# Mutating a minibinder against 5-hydroxyisourate hydrolase

The target was 5-hydroxyisourate hydrolase: MITTHVLDTALGQPGAGIKVQLSLLDTDNWVDVTQGTTNQDGRIPGWLDGKTLLAGTYRIRFELQDYLLSQQQPVFYPYAEIVFVVADPAAHFHIPLLLSPFGYSTYRGS

The starting binder was: SQAHRTKVLLEFIKELMEYFEKNLEQGNYAEVYATKQDLRRLLKAAKKYGFKEVEKFLEEFLEKYEGIQ

In silico complex, binder last:
Amino acid sequence: MITTHVLDTALGQPGAGIKVQLSLLDTDNWVDVTQGTTNQDGRIPGWLDGKTLLAGTYRIRFELQDYLLSQQQPVFYPYAEIVFVVADPAAHFHIPLLLSPFGYSTYRGS
Amino acid sequence: SQAHRTKVLLEFIKELMEYFEKNLEQGNYAEVYATKQDLRRLLKAAKKYGFKEVEKFLEEFLEKYEGIQ
Repeated sequence: MITTHVLDTALGQPGAGIKVQLSLLDTDNWVDVTQGTTNQDGRIPGWLDGKTLLAGTYRIRFELQDYLLSQQQPVFYPYAEIVFVVADPAAHFHIPLLLSPFGYSTYRGS
Repeated sequence: SQAHRTKVLLEFIKELMEYFEKNLEQGNYAEVYATKQDLRRLLKAAKKYGFKEVEKFLEEFLEKYEGIQ
């Protein structure tokens, strides 16, 4: 299972309404797996429901520009892309985004 | 609502605190430092926007680990 959570650390609020795309690397191309929009909690519940994950290299892409504009914050990062490995597709991979105007961080959560 | 935002913030912060403690136990000090900066940034936001319960929760955690970089 792959989950995400967006927190706006500059405003102390969930990053709601952010479009997020998950892709799997196939040879030299990214193949779409799923997409969603963060809810009022900054999460995308069930965005992988009905899908079987494969082991491989994944990319999660957060579309940040419209959110940052809506919050009247600078758009230094119009999007963010995080690439990570799924060795065991039965495991849980929680990949949050901690966002501020001139920095972001991510980590594998629980 | 403010109560809802407080609940969501506390849930996220608990995840971040668990990540901090896991990396500290494993000796991953670069991640410990980076995570502590994220927690400090959240404390600054909690003070600025009046999230008193979040502020207290973060202050107690950061005080517990004040001797860590």

All structures here were computed rather than measured, so every effect on binding is a prediction.

1. The first variant changed Glu15 to Asp in the binder's first helix, where the glutamate made a salt bridge with target Arg43 and a hydrogen bond to His94. Predicted binding improved, and this variant replaced the starting binder as the reference, the best design so far. Asp15 hydrogen-bonded to target Tyr107 and the backbone of Ser110, and rested against Gly109. The shorter side chain kept its charge but changed partners, probably because it placed the carboxylate well for this target loop.

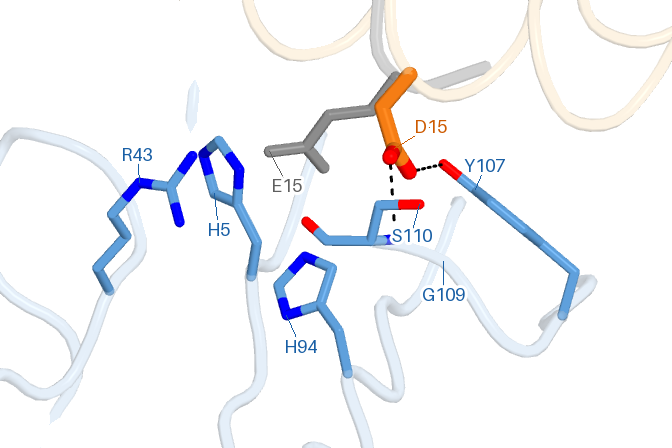
Glu15 to Asp, with the old side chain in gray, the new one in orange, and target residues including Arg43, His94, Tyr107 and Ser110 in blue. In every panel, a dashed line is a polar contact in that particular model; a bond that most other predictions lack is treated as absent in the text.

2. Near the start of the same helix, His4 to Lys replaced a binder residue that hydrogen-bonded to target Asp41. The modelled effect was weaker binding than the reference, so His4 stayed. Lys4 only grazed Asp41, which suggested that an opposite charge on a long, flexible chain was a poor substitute for a well-placed hydrogen bond.

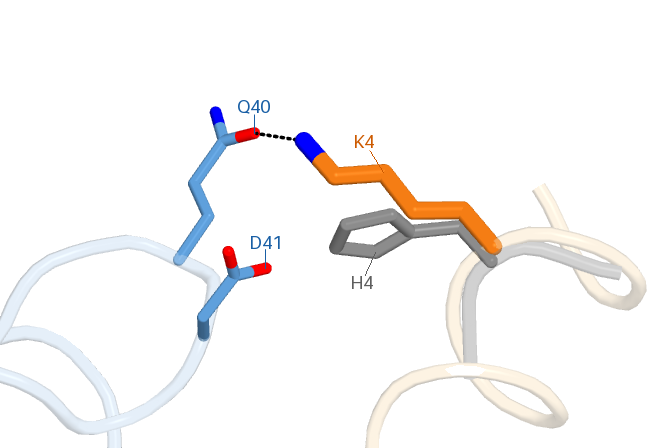
His4 to Lys, beside target Gln40 and Asp41.

3. Phe12 to Glu removed a first-helix ring that lay against target His5, Leu7, Pro96 and Leu98. The variant lost predicted affinity and was set aside. Glu12 still touched His5 and Leu7, hydrogen-bonded to target His5, His94 and Tyr107, and formed a salt bridge with Arg43. Those polar bonds apparently did not repay the cost of stripping water from a carboxylate on a largely nonpolar patch.

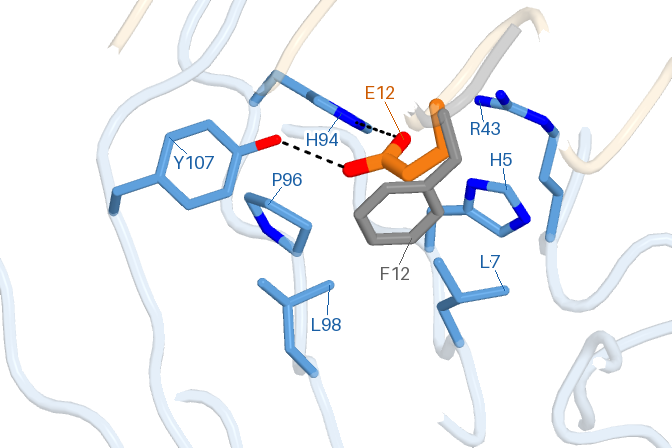
Phe12 to Glu, among target His5, Leu7, Arg43, His94, Pro96, Leu98 and Tyr107.

4. In the binder's second helix, Leu42 to Asp altered a side chain that sat against target Leu7 and Thr9. Once it was made, the binder was expected to grip far more loosely than the reference, and Leu42 was retained. The variant could not be placed reliably on the target, so its contacts were unknown. A short, charged group was plausibly a poor neighbor for the nonpolar Leu7.

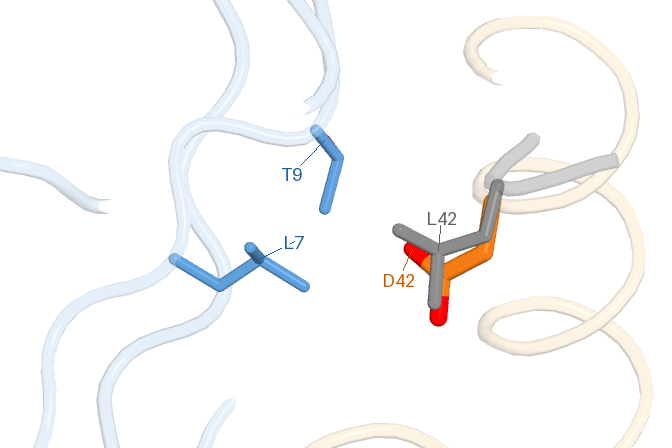
Leu42 to Asp, with target Leu7 and Thr9.

5. His4 to Phe returned to the binder position that hydrogen-bonded to target Asp41. Computed affinity fell, and the reference stood. Phe4 leaned on target Gln40 and Asp41 without a hydrogen bond, while binder Arg41 lost contact with target Thr9. Together with the lysine result, this suggested that histidine's hydrogen bond mattered more than simply having a ring or a positive charge there.

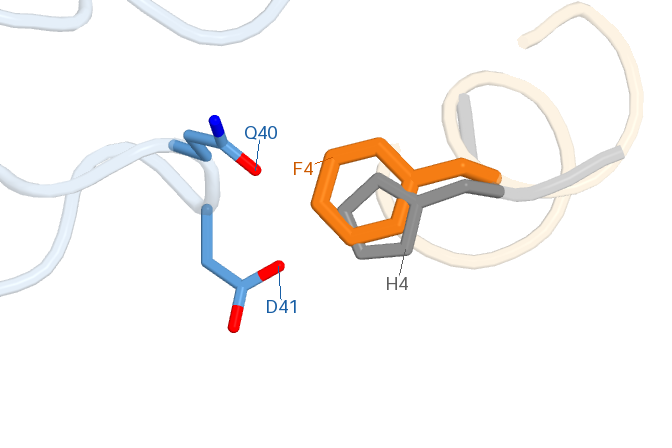
His4 to Phe, beside target Gln40 and Asp41.

6. Farther along the first helix, Tyr19 to Glu replaced a binder ring that rested on target Tyr107. The mutation greatly weakened predicted binding and was dropped. No dependable bound arrangement emerged, leaving no new contacts to examine. Trading an aromatic contact for a negative charge close to binder Asp15 was one possible cause.

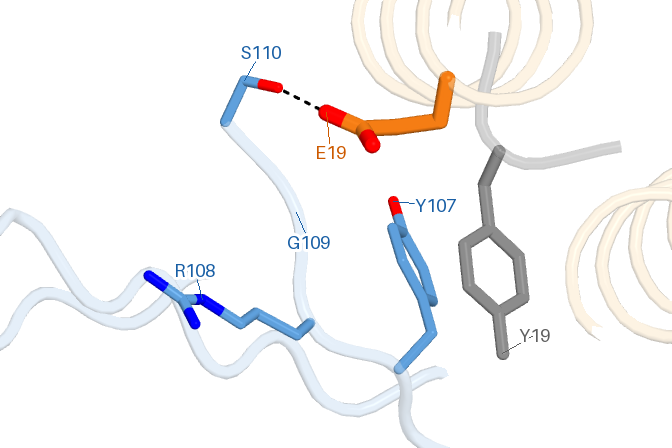
Tyr19 to Glu, with target Tyr107, Arg108, Gly109 and Ser110.

7. Leu9 to Val shortened a first-helix side chain that, in the reference, touched target Gly12. Predicted binding improved greatly, and this variant, still carrying Asp15, became the reference. Val9 nestled against target Leu7, Gln13 and Pro14. Elsewhere, binder His4 gained packing against target Asp41, and binder Phe51 reached target Gly12. The compact, branched side chain probably let the binder settle closer to the target strands.

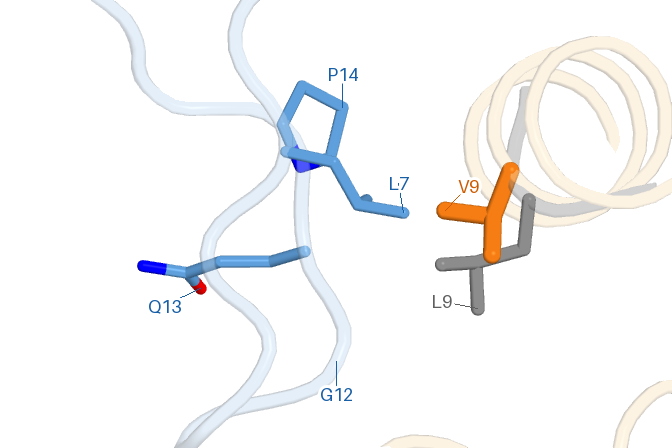
Leu9 to Val, among target Leu7, Gly12, Gln13 and Pro14.

8. Leu42 to Phe enlarged the second-helix residue that contacted target Leu7 and Thr9. The modelled effect was a large loss of binding relative to the reference, so leucine stayed. Phe42 touched the same partners, but binder Val9 lost its contact with target Leu7. The ring may have crowded this shared patch. With aspartate also disfavored, the position seemed to need leucine's size and shape as well as its nonpolar character.

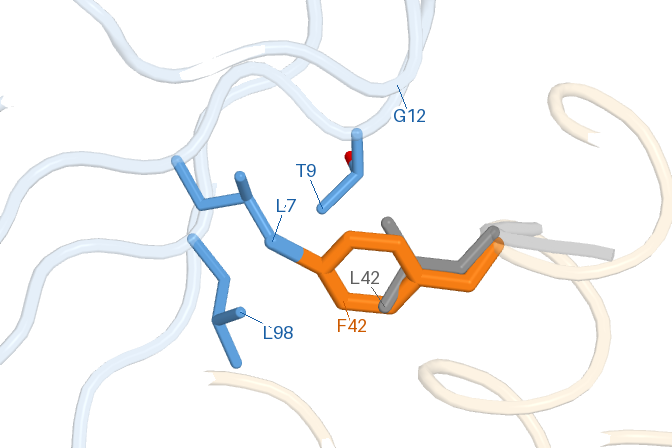
Leu42 to Phe, with target Leu7, Thr9, Gly12 and Leu98.

9. Tyr19 to Glu came up again, now in the binder carrying Val9, where the tyrosine still lay against target Tyr107. The variant lost predicted affinity and was not kept. Glu19 remained in contact with Tyr107, but binder Asp15 lost its hydrogen bonds to that residue and to the backbone of target Ser110. The binder's ring may therefore have helped hold the target loop where Asp15 could reach it.

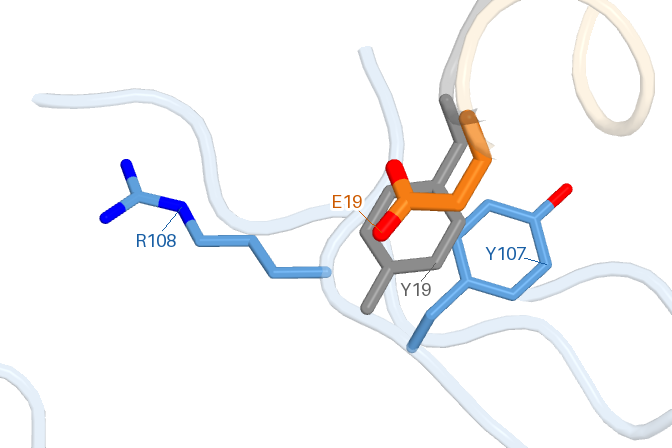
Tyr19 to Glu, beside target Tyr107 and Arg108.

10. Ala45 to Ser added a hydroxyl to a second-helix residue that touched target Leu11. With this mutation, the binder was expected to grip about as tightly as the reference, which kept Ala45. Ser45 hydrogen-bonded to the backbone of target Thr9 and contacted Ala10 instead of Leu11. The new polar bond and the lost nonpolar contact seemed to offset each other.

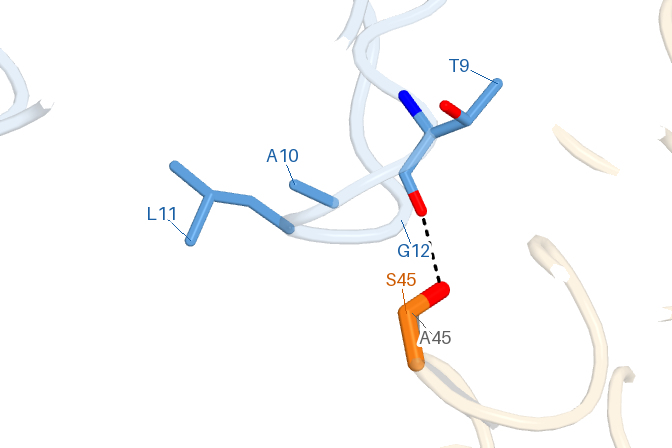
Ala45 to Ser, with target Thr9, Ala10, Leu11 and Gly12.

11. Glu18 to Phe modified a first-helix position that had no lasting contact with the target. Computed affinity held steady, and the reference was unchanged. Phe18 merely brushed target Ser110. A large hydrophobic side chain generally helps when it has a surface to bury against, and this one apparently found little.

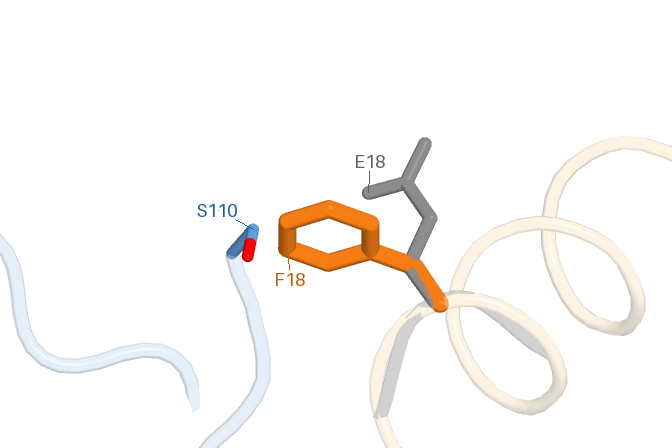
Glu18 to Phe, near target Ser110.

12. Arg41 to Met removed the charge from a second-helix residue that lay against target Thr9. This sharply weakened predicted binding, and Arg41 was retained. The binder sat differently on the target, with Met41 against target Leu7, Pro96, Leu98 and Tyr107. Methionine may have been drawn to the nonpolar surface that the first helix had occupied, so its new contacts probably came at the expense of a better overall fit.

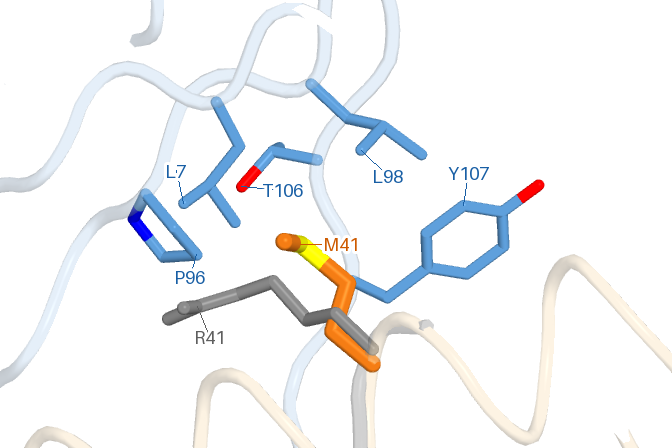
Arg41 to Met, with the old binder laid onto the new pose, near target Leu7, Pro96, Leu98 and Tyr107.

13. Val9 to Asn put a polar amide where the binder's valine met target Leu7, Gln13 and Pro14. Predicted binding was greatly reduced, and valine stayed. Asn9 hydrogen-bonded to the backbone of target Gly12 in place of that packing. Binder Asp15 gained contact with target Gly109, and binder Leu16 a backbone hydrogen bond to target Tyr107, but binder Phe12 and Asp38 lost touch with target Val6 and Leu98, respectively. The site appeared to prefer a side chain that was both compact and nonpolar.

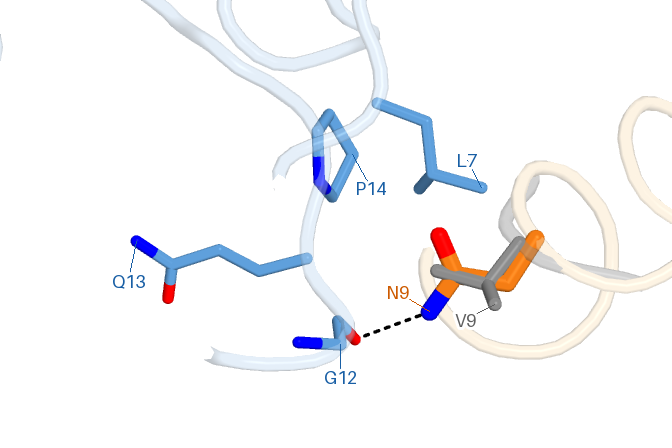
Val9 to Asn, among target Leu7, Gly12, Gln13 and Pro14.

14. Tyr19 to Leu exchanged the binder ring on target Tyr107 for an aliphatic side chain. The modelled effect was much weaker binding than the reference, and the mutation was discarded. Leu19 still touched Tyr107, but binder Asp15 lost its hydrogen bonds to target Tyr107 and Ser110, and binder Phe12 left target Val6. Since neither leucine nor glutamate could stand in, tyrosine's broad, flat ring probably supported the contacts around it.

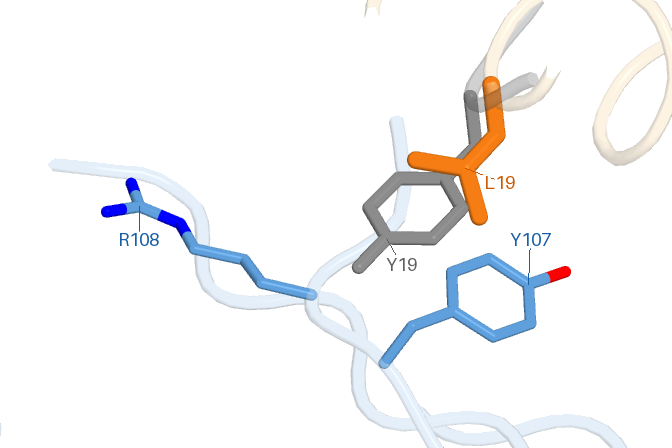
Tyr19 to Leu, beside target Tyr107 and Arg108.

15. Phe12 to Met replaced the first-helix ring that now touched target His5, Val6, Leu7, Pro96 and Leu98. The variant gained predicted affinity and became the reference, carrying Val9 and Asp15 with it. Met12 contacted only His5 and Leu7, so the contacts alone did not explain the gain. A flexible side chain may have fitted with less strain while keeping the nonpolar character that glutamate lacked.

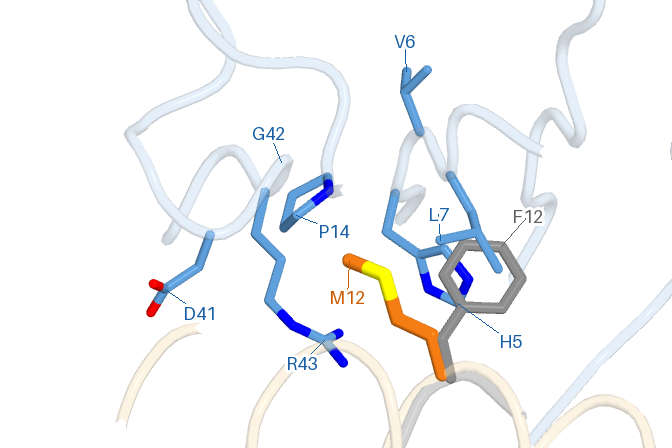
Phe12 to Met, with target residues including His5, Val6, Leu7 and Arg43.

16. Lys22 to Arg changed a residue late in the first helix that had no consistent target contact. Afterward, the binder was expected to hold the target about as tightly as the reference, so Lys22 remained. Arg22 hydrogen-bonded to target Ser110 and the backbone of Arg108, and binder Glu11 gained a salt bridge with target Arg43. Competition from water and the cost of ordering flexible side chains may have cancelled the benefit.

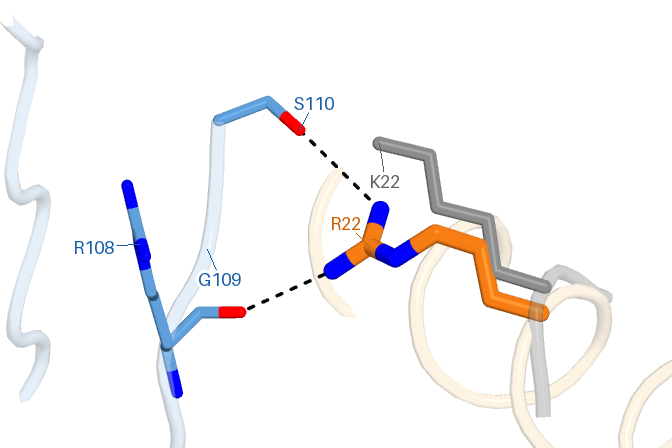
Lys22 to Arg, near target Arg108, Gly109 and Ser110.

17. Arg5 to Gly removed a first-helix side chain that rested on target Pro14. Computed affinity fell steeply, and Arg5 was kept. Gly5 made no persistent contact, and binder His4 lost its packing against target Asp41. Because glycine also tends to destabilize helices, the mutation may have loosened this whole end of the binder.

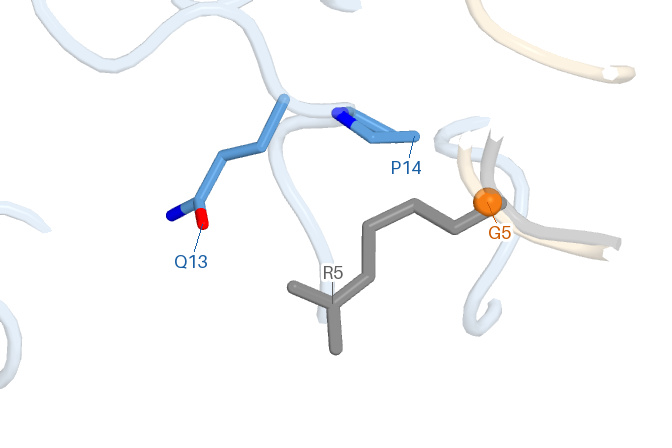
Arg5 to Gly, with target Gln13 and Pro14.

The best design overall was variant 15, which combined Glu15 to Asp, Leu9 to Val and Phe12 to Met. It was predicted to bind far better than the starting binder, and its interface was modelled with confidence.

Its sequence was: SQAHRTKVVLEMIKDLMEYFEKNLEQGNYAEVYATKQDLRRLLKAAKKYGFKEVEKFLEEFLEKYEGIQ

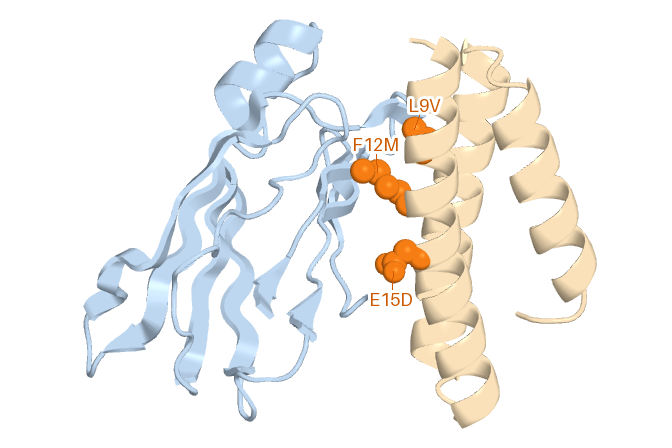
The whole final complex, with the target in pale blue, the binder in pale orange, and the mutated side chains Val9, Met12 and Asp15 as orange spheres.

So what did this target want from a binder? The predictions favored nonpolar side chains of well-matched size on the target strands running from His5 to Pro14. On the binder, that meant a compact Val9 against target Gln13 and Pro14, a flexible Met12 against His5 and Leu7, and Leu42 against Leu7 and Thr9. At the target loop from Tyr107 to Ser110, they favored the binder's short, acidic Asp15 for hydrogen bonding, with aromatic Tyr19 beside it.

They also favored keeping binder His4 for its hydrogen bond to target Asp41, and the long side chains of binder Arg5 and Arg41 against target Pro14 and Thr9, respectively. Binder Leu16, Asp38, Tyr49 and Phe51 contacted the target too, but their preferences went untested.

The predictions argued against an acid at binder position 12, 19 or 42, leucine at 19, a bulky ring at 42, a polar amide at 9, lysine or phenylalanine at 4, methionine at 41 and glycine at 5. A ring at 18 and extra hydrogen bonds from 22 or 45 made little difference. Overall, predicted binding seemed to depend more on how well each side chain fitted its neighbors than on adding contacts.